Student: The target is an unannotated protein from Rhodoluna, or possibly one domain of it: MPEPFRISHVVKAPIGVVWNAWTREEELLQWWGPAGLEMSYCAADVKPGGKFHYLMTNEPDANETFEMWGAFDYLEVEPQQRIVFVNYFSDENGGKTRHSMNPDWPLEVKSILTFVEDGDQTLLHLEGAPINAAPHEEELYFQNLESMRIGFGGTFAQLDEHLANALEN

The starting antibody Fv, numbered sequentially along each chain, is: VH: EVQLVQSGAEVKKPGASVKVSCKASGYDITRHRNHWVRQAPGQGLEWIGGINLRKKRIVYRRKFQGRVTMTADTSTSTVYMELSSLRSEDTAVYYCARIKTLSSSDVWGQGTLVTVSS VL: DVQVTQSPSSLSASVGDRVTITCRSSQSVDNLFVPDALSWYLHKPGKAPQLLIYEASKRASGVPDRFSGSGSGTDFTLTISSLQPEDFATYYCMQYYANQYTFGQGTKVEIK

Here is the predicted structure of the unmutated complex.
Amino acid sequence: MPEPFRISHVVKAPIGVVWNAWTREEELLQWWGPAGLEMSYCAADVKPGGKFHYLMTNEPDANETFEMWGAFDYLEVEPQQRIVFVNYFSDENGGKTRHSMNPDWPLEVKSILTFVEDGDQTLLHLEGAPINAAPHEEELYFQNLESMRIGFGGTFAQLDEHLANALEN
Amino acid sequence: EVQLVQSGAEVKKPGASVKVSCKASGYDITRHRNHWVRQAPGQGLEWIGGINLRKKRIVYRRKFQGRVTMTADTSTSTVYMELSSLRSEDTAVYYCARIKTLSSSDVWGQGTLVTVSS
Amino acid sequence: DVQVTQSPSSLSASVGDRVTITCRSSQSVDNLFVPDALSWYLHKPGKAPQLLIYEASKRASGVPDRFSGSGSGTDFTLTISSLQPEDFATYYCMQYYANQYTFGQGTKVEIK
């Protein structure tokens, strides 16, 4: 059995601030997603049974738009400790879809996000694994762990920028 | 038509500051990222930093951190880059640009020559 | 900081030659769900930089089909299939990662 995807990141902010960045709709709107994309739609209800549904686009422009819909279904939300969710690509109505660039990517990934207080900083641990996936979908997932680390590296840079600039303003 | 028009050439002494303006037309500066890039004589292009007014975010290249300040005046659709504690190696042409990731086009200003000499 | 290195730093070529320029980054931009944020620019003295290639392999608006880009991850290539007189210039790759842009040091293409 392959080990799950794992990544850790040190956020230079207190745990309460980092918790709010992951659990408030107005926060997620500002930073979530791949580096270089901006969130054009955000609806988030971060509680057990709640959903985060979003649209990522390149910067708003009538001439060219790259679009990527996604969602989280929340399973556990333990204040300043842990969030467990199922993440997937979605349609505009929040239904689960396959990504056109990688149609064999697992439809559903279960993720565990852990918050650990470290002085004035916060350590994030993210763990993920496919669920309800066919063997070839699992194979694609586990063959691409490094690409996922690179992608999350960009996303965490957006979190860091958001917290550094938004707190000062 | 999207355009970026920059302020004119400047001559400064070492230790001074310079503030270059970039007036945007044809788009809303509060909805896009604006960037500054320079080229010193005989050198390559160098990204200095960028400002995203919608998200109130500014990112500076580490080399310039502490010496560069980027600001904007939305009432005049103008972005600014100020570089302080000037040295002779800061002599360069400074460009403002709207660079958009995953896009088939971008928009550049005409460039502003800043000369730092005693 | 991300380091981006181009090779060669300069080259001499004749009109009609095939030219290949490489770009290597210390940071992979490989992403399964978002196209690669790697661009190529042409720059001539006294002019603003001109976008040639975006998303590693797509030609920008108005760019002739003799220009092509390829590669992924950390290694990328710009190819000019048949060099024209207007193509003598300096070429830059530019990578976007972690909210920063990084240019390569440039490759000067000179007439032989």
């Amino acid at each position: 059995m392959p080990e799950p995807f794992r990544i850790s990141h040190v956020v230079k902010a207190p745990i309460g601030v980092v918790w709010n960045a992951w659990t408030r709709e107005e926060e997620l709107l500002q930073w979530w997603g791949p580096a270089g994309l901006e969130m054009s739609y955000c609806a988030a209800d971060v509680k057990p049974g709640g959903k985060f549904h979003y649209l990522m686009t390149n910067e708003p422009d009538a001439n060219e738009t790259f679009e990527m819909w996604g969602a989280f279904d929340y399973l556990e939300v333990e204040p300043q400790q842990r969030i467990v969710f199922v993440n997937y690509f979605s349609d505009e109505n929040g239904g689960k879809t396959r990504h056109s660039m990688n149609p064999d990517w697992p439809l559903e990934v279960k993720s565990i996000l852990t918050f650990v207080e470290d002085g004035d900083q916060t350590l994030l641990h993210l763990e993920g694994a496919p669920i309800n996936a066919a063997p070839h979908e699992e194979e694609l997932y586990f063959q691409n762990l490094e690409s996922m680390r690179i992608g999350f590296g960009g996303t965490f840079a957006q979190l860091d920028e958001h917290l550094a600039n938004a707190l000062e303003n | 038509e999207v355009q970026l028009v920059q302020s004119g050439a400047e001559v400064k002494k070492p230790g001074a500051s310079v503030k270059v303006s970039c007036k945007a037309s044809g788009y809303d500066i509060t909805r896009h990222r604006n960037h500054w890039v320079r080229q010193a004589p005989g050198q390559g292009l160098e990204w200095i930093g960028g400002i995203n007014l919608r998200k109130k975010r500014i990112v500076y290249r580490r080399k310039f951190q502490g010496r560069v300040t980027m600001t904007a005046d939305t009432s005049t659709s103008t972005v600014y880059m100020e570089l302080s504690s000037l040295r002779s190696e800061d002599t360069a042409v400074y460009y403002c640009a709207r660079i958009k990731t995953l896009s088939s086009s971008d928009v550049w200003g005409q460039g502003t020559l800043v000369t730092v000499s005693s | 900081d991300v380091q981006v290195t181009q090779s060669p730093s300069s080259l001499s070529a004749s009109v009609g030659d095939r030219v290949t320029i490489t770009c290597r980054s210390s940071q992979s931009v490989d992403n399964l769900f978002v196209p690669d944020a790697l661009s190529w620019y042409l720059h001539k003295p006294g002019k603003a930089p001109q976008l040639l290639i975006y998303e590693a392999s797509k030609r920008a608006s108005g760019v002739p089909d003799r220009f092509s880009g390829s590669g992924s991850g950390t290694d990328f290539t710009l190819t000019i299939s048949s060099l024209q007189p207007e193509d003598f210039a300096t070429y830059y790759c530019m990578q976007y990662y972690a909210n920063q842009y990084t240019f390569g040091q440039g490759t000067k293409v000179e007439i032989k």

Tutor: All structures and binding effects here come from computed models of the complex, not from measurements.

Student: The first step is H:p.Thr101Leu, with H: and L: marking the binder's heavy and light chains and target residues left unprefixed. Is it predicted to bind more tightly or more loosely than the start?

Tutor: More tightly, so it becomes the running best. H:Thr101 rests against Gly36 and hydrogen-bonds to its backbone. Leucine loses that bond but stays against Gly36, while its own backbone bonds to Asn58. The hydroxyl appears dispensable here.

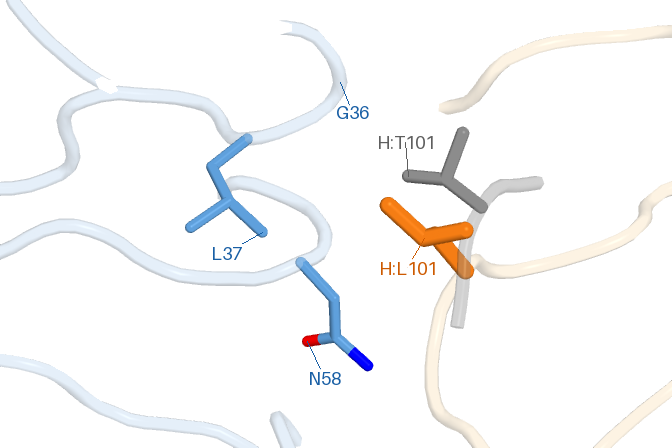
H:p.Thr101Leu, with the old side chain gray, the new one orange, and target residues Gly36, Leu37 and Asn58 blue. Each close-up shows one of several predicted models, with close polar atoms joined by dashes; a bond that most other predictions lack is treated as absent in the text.

Student: Will the target be bound less tightly after L:p.Leu32Glu?

Tutor: Yes, the prediction is less tightly, so leucine stays. L:Leu32 lies against Trp105, Asn144 and Ser147. Glutamate keeps only Trp105 of these packing partners, and its backbone bonds to His99 and Ser147 instead of Asn102. Neighboring L:Phe33 gains Phe152 but loses Phe89 and His99. A charge probably suits this partly aromatic patch poorly.

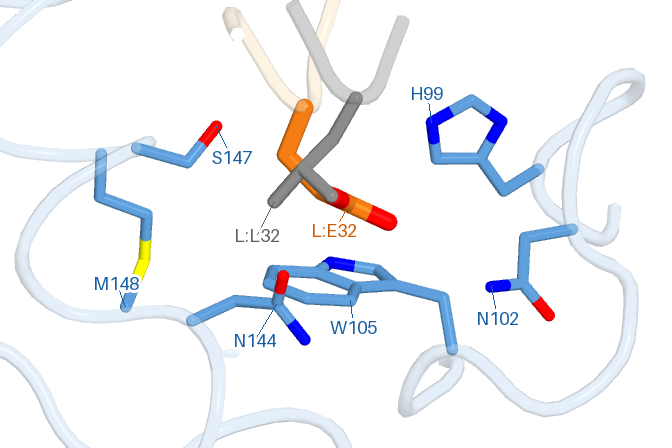
L:p.Leu32Glu beside target His99, Asn102, Trp105, Asn144 and Ser147.

Student: Is the L:p.Leu32Ile variant worse at binding than the running best?

Tutor: No, it's predicted to be better, and it is carried forward. Isoleucine preserves leucine's contacts, reaches Met148 and adds a backbone hydrogen bond to Ser147, as does L:Asp30. Branching closer to the backbone may seat the loop better while keeping the position nonpolar.

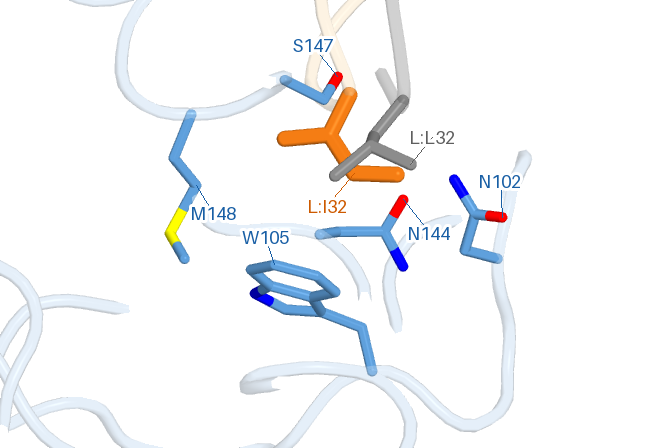
L:p.Leu32Ile with target Asn102, Trp105, Ser147 and Met148.

Student: Does combining H:p.Asn52Arg, L:p.Ile32Leu and L:p.Asn99Asp leave binding intact?

Tutor: No, it badly impairs predicted binding, and none is kept. H:Arg52 turns a hydrogen bond with Glu38 into a salt bridge, but L:Leu32 loses Ser147 and Met148. Where L:Asn99 hydrogen-bonds to Gln158 and Glu161, aspartate puts one negative charge beside another on Glu161. Repulsion is a plausible cost, though this step doesn't isolate it.

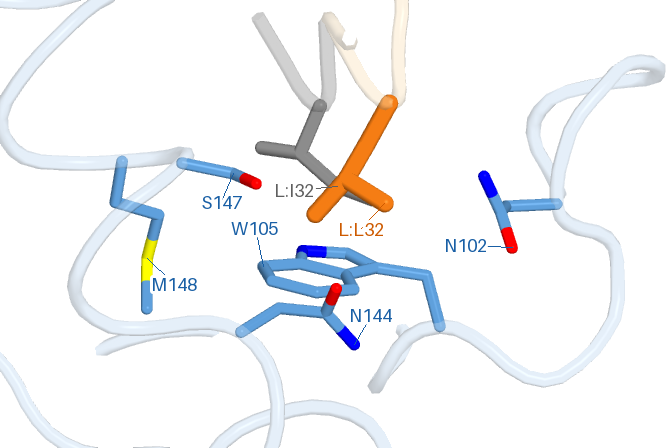
L:p.Ile32Leu among target Asn102, Trp105, Asn144, Ser147 and Met148.

Student: Is a variant with H:p.Ile58Lys, H:p.Leu101Thr and H:p.Ser103Gly worth synthesizing if my goal is tighter binding?

Tutor: Likely yes: it is predicted to bind better and becomes the running best. H:Ile58 has no stable contact, whereas lysine bonds to Asn165 through its backbone. The restored H:Thr101 keeps Gly36 but drops the Asn58 bond. H:Gly103, like serine, only grazes the target, yet H:Leu102 now meets Leu37 and the H:Ser104 backbone bonds to Asp61. Glycine may let this loop settle differently, but the credit belongs to the set.

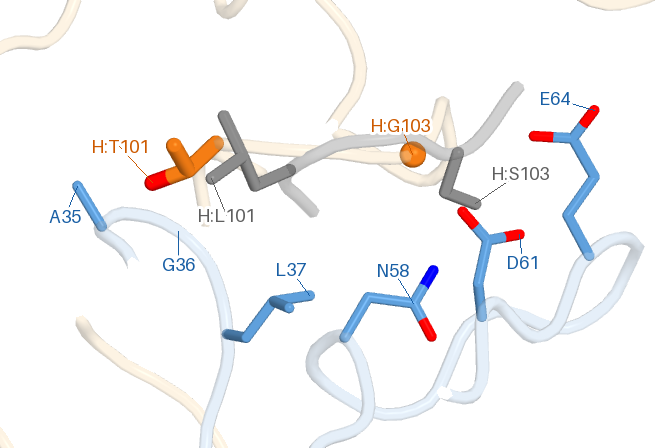
H:p.Leu101Thr and H:p.Ser103Gly near target Gly36, Leu37, Asn58 and Asp61.

Student: True or false: H:p.Arg57Ser, H:p.Ile99Arg and L:p.Asn31Gly together would boost affinity.

Tutor: False; computed affinity falls sharply, and the running best stands. H:Arg57 bonds to the Gln30 backbone and leans on His162, while the shorter serine engages Glu161 instead. The other two positions make only glancing contact before and after. Elsewhere, H:Arg33 loses its salt bridge to Glu59, so the damage may have several sources.

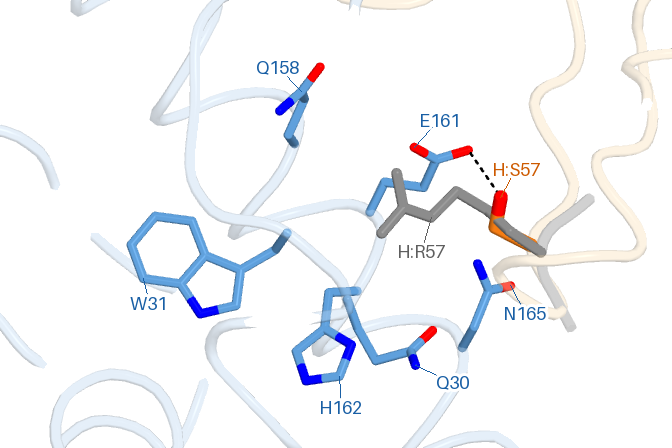
H:p.Arg57Ser with target Gln30, Glu161 and His162.

Student: Relative to the running best, is the L:p.Ala98Glu variant a tighter or a looser binder?

Tutor: Looser in the model, so alanine stays. L:Ala98 just brushes Gly154 and Ala157 on a target helix. Glutamate presses against Gly153 and Ala157, but L:Tyr97 loses its bond to the Ile150 backbone. A larger, charged group with no charge partner may fit poorly there.

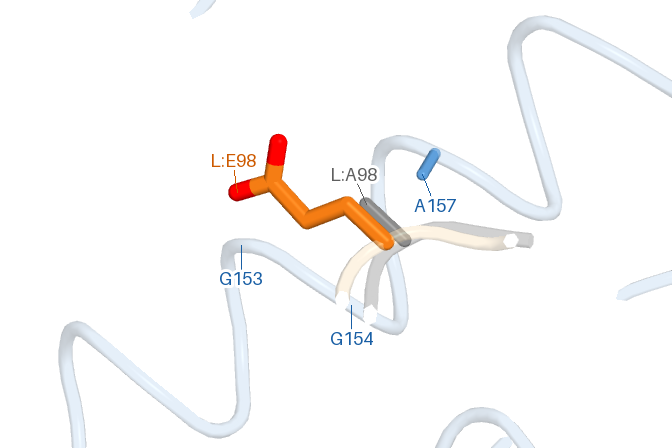
L:p.Ala98Glu facing target Gly153, Gly154 and Ala157.

Student: Will the target be bound less tightly after H:p.Asn52Lys?

Tutor: No, about equally tightly by prediction, and the mutation isn't adopted. The hydrogen bond from H:Asn52 to Glu38 gives way to a salt bridge with Glu59. Swapping one acidic partner for another seems an even trade.

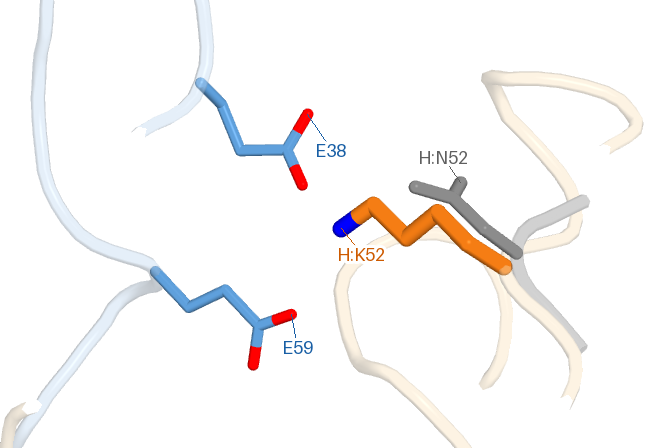
H:p.Asn52Lys with target Glu38 and Glu59.

Student: Is the variant with H:p.Ser104Glu and L:p.Ile32Leu worse at binding than the running best?

Tutor: Yes, it is modelled as worse, and both are dropped. H:Ser104 bonds to Asp61 through its backbone, while glutamate finds no lasting partner, perhaps because that stretch of the target is acidic too. L:Leu32 lies against Ser147 but lacks isoleucine's backbone bond to it. Either loss could matter.

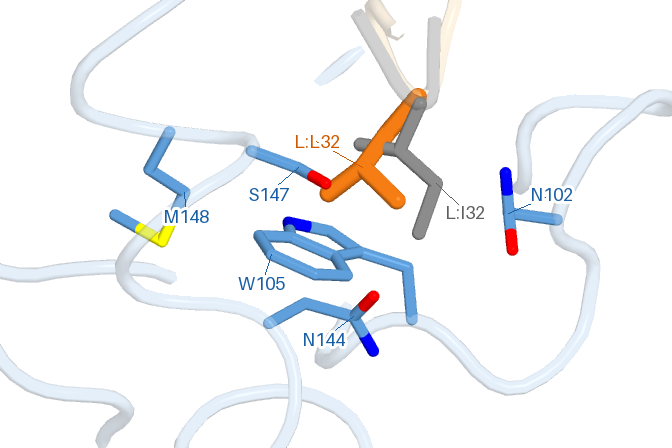
L:p.Ile32Leu beside target Asn102, Trp105, Asn144 and Ser147.

Student: Does H:p.Lys100Pro leave binding intact?

Tutor: Yes, predicted binding is essentially untouched, and the running best keeps lysine. H:Lys100 lies along Glu59 and bonds to the Pro60 backbone, whereas proline hardly reaches Glu59. New contacts between H:Arg33 and Gly36 may compensate.

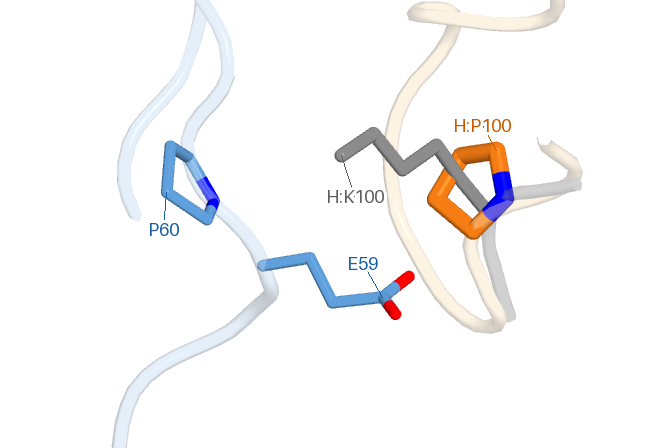
H:p.Lys100Pro next to target Glu59 and Pro60.

Student: For tighter binding, is it worth synthesizing a variant with L:p.Asp30Glu, L:p.Pro35Leu and L:p.Lys58Gly?

Tutor: No, it is expected to bind far worse and is set aside. L:Glu30 loses the backbone bond to Ser147, L:Leu35 contacts Pro34 where proline meets Phe66, and L:Gly58 cannot make lysine's salt bridge to Glu64. With all of these disturbed at once, no single mutation can be blamed.

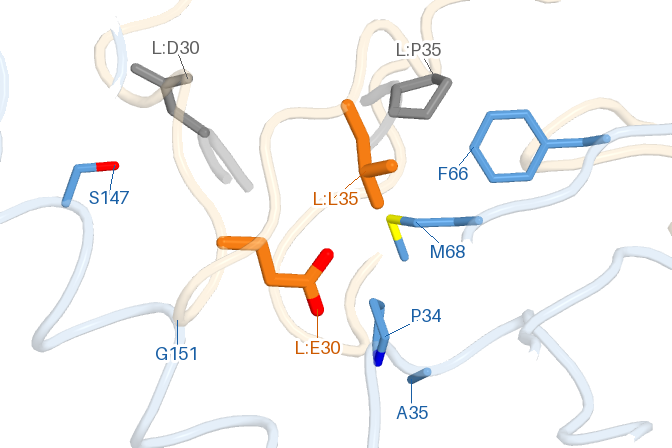
L:p.Pro35Leu and L:p.Asp30Glu with target Pro34, Phe66 and Ser147.

Student: True or false: L:p.Tyr97Trp would boost the binder's affinity for the target.

Tutor: False; modelled affinity stays about level, so tyrosine remains. L:Tyr97 sits against Ile150 and Gly154 and hydrogen-bonds to both backbones. Tryptophan retains only the packing against Ile150. Meanwhile H:Arg57 gains a salt bridge and L:Asn99 a hydrogen bond to Glu161, possibly offsetting the loss.

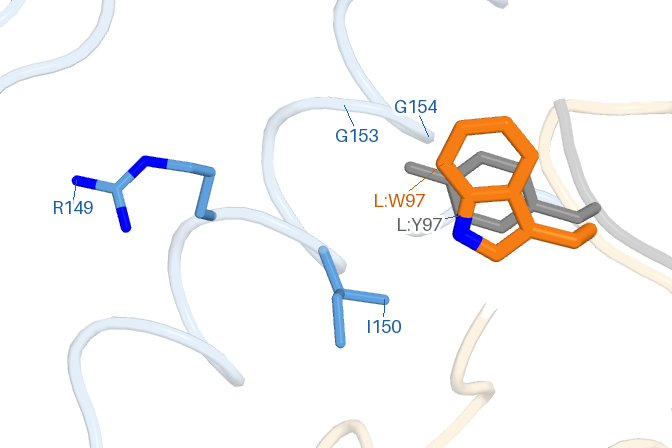
L:p.Tyr97Trp alongside target Ile150, Gly153 and Gly154.

Student: With H:p.Lys58Ile and L:p.Ile32Leu, is binding tighter or looser than for the running best?

Tutor: Looser, the prediction says, so neither reversion is kept. Each removes a hydrogen bond made by the binder's backbone, to Asn165 for H:Lys58 and to Ser147 for L:Ile32. These side chains may matter partly through how they position the main chain.

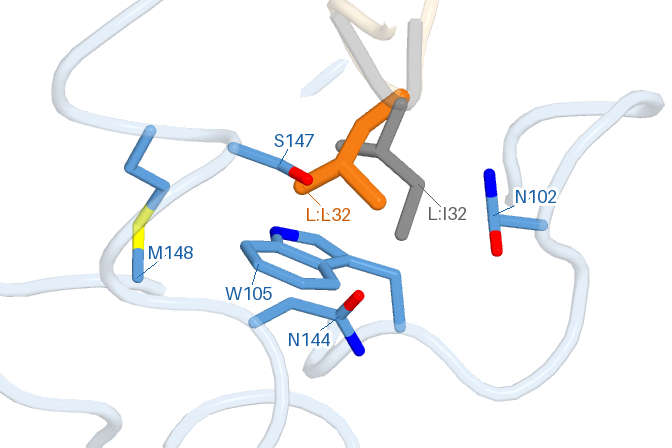
L:p.Ile32Leu near target Asn102, Trp105 and Ser147.

Student: Will the target be bound less tightly after H:p.Gly103Thr?

Tutor: Yes, far less tightly in the model, so glycine stays. H:Gly103 only skims Asn58 and Asp61, and threonine skims Asn58, so direct contacts don't explain the drop. Nearby, H:Lys100 loses its bond to Pro60 and H:Leu102 shifts from Leu37 to Phe66. The loop may need a shape that a branched residue resists.

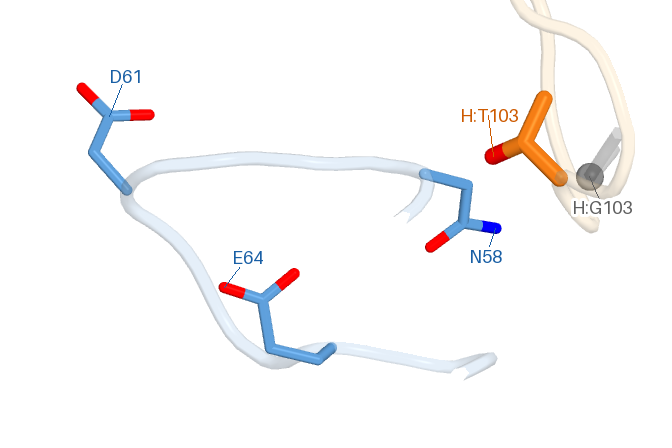
H:p.Gly103Thr with target Asn58, Asp61 and Glu64.

Student: Is the variant with L:p.Asn31Tyr and L:p.Val34Leu worse at binding than the running best?

Tutor: No, it's predicted to be better and becomes the running best. L:Asn31 scarcely meets the target, whereas tyrosine settles against Pro34 and Gly151. L:Leu34 keeps valine's contacts with Pro34 and Phe66 and extends to Leu37, although H:Leu102 loses Leu37 and L:Pro35 loses Phe66. Fuller coverage of this nonpolar surface probably helps, but neither mutation is tested alone.

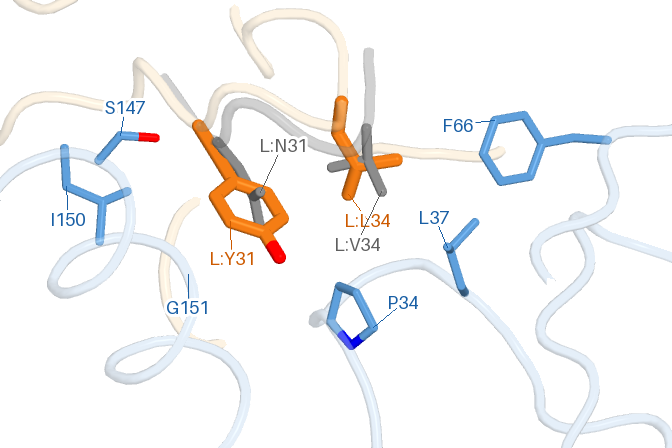
L:p.Val34Leu and L:p.Asn31Tyr with target Pro34, Leu37, Phe66 and Gly151.

Student: Which design is best overall?

Tutor: That one, which carries H:p.Ile58Lys, H:p.Ser103Gly, L:p.Asn31Tyr, L:p.Leu32Ile and L:p.Val34Leu. It is predicted to bind far better than the start, with a confidently modelled interface. Its sequence is: VH: EVQLVQSGAEVKKPGASVKVSCKASGYDITRHRNHWVRQAPGQGLEWIGGINLRKKRKVYRRKFQGRVTMTADTSTSTVYMELSSLRSEDTAVYYCARIKTLGSSDVWGQGTLVTVSS VL: DVQVTQSPSSLSASVGDRVTITCRSSQSVDYIFLPDALSWYLHKPGKAPQLLIYEASKRASGVPDRFSGSGSGTDFTLTISSLQPEDFATYYCMQYYANQYTFGQGTKVEIK

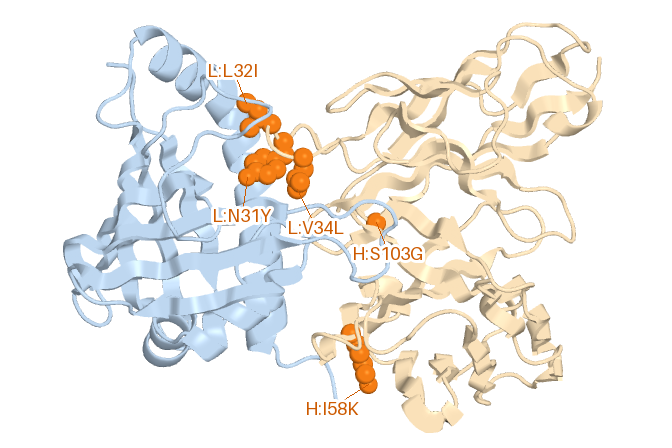
The whole final complex, with the target pale blue, the binder pale orange and side chains that differ from the start as orange spheres.

Student: So what does this target want from a binder?

Tutor: The predictions favor nonpolar and aromatic side chains along the first light-chain loop: L:Tyr31 and L:Leu34 around Pro34, and L:Ile32 and L:Phe33 around Trp105. At L:32, isoleucine does better than leucine, and leucine better than glutamate. The aromatics L:Tyr96 and L:Tyr97 cover Gly36 and Ile150, with tryptophan tolerated at L:97.

They favor neutral polar or positive partners for the target's acids: H:Asn52 and H:Lys55 at Glu38, L:Asn99 at Glu161, and the replaceable H:Lys100 at Glu59. Long side chains also feature in the second heavy-chain loop, where H:Arg57 reaches Gln30 and Gln158, and H:Lys56 and H:Lys58 lie against Leu167.

Finally, they favor keeping H:Gly103 and L:Ala98 small, even though both make little contact. They argue against threonine at H:103 and glutamate at L:32 or L:98 and, less certainly because other mutations accompany them, against acids at L:99 and H:104.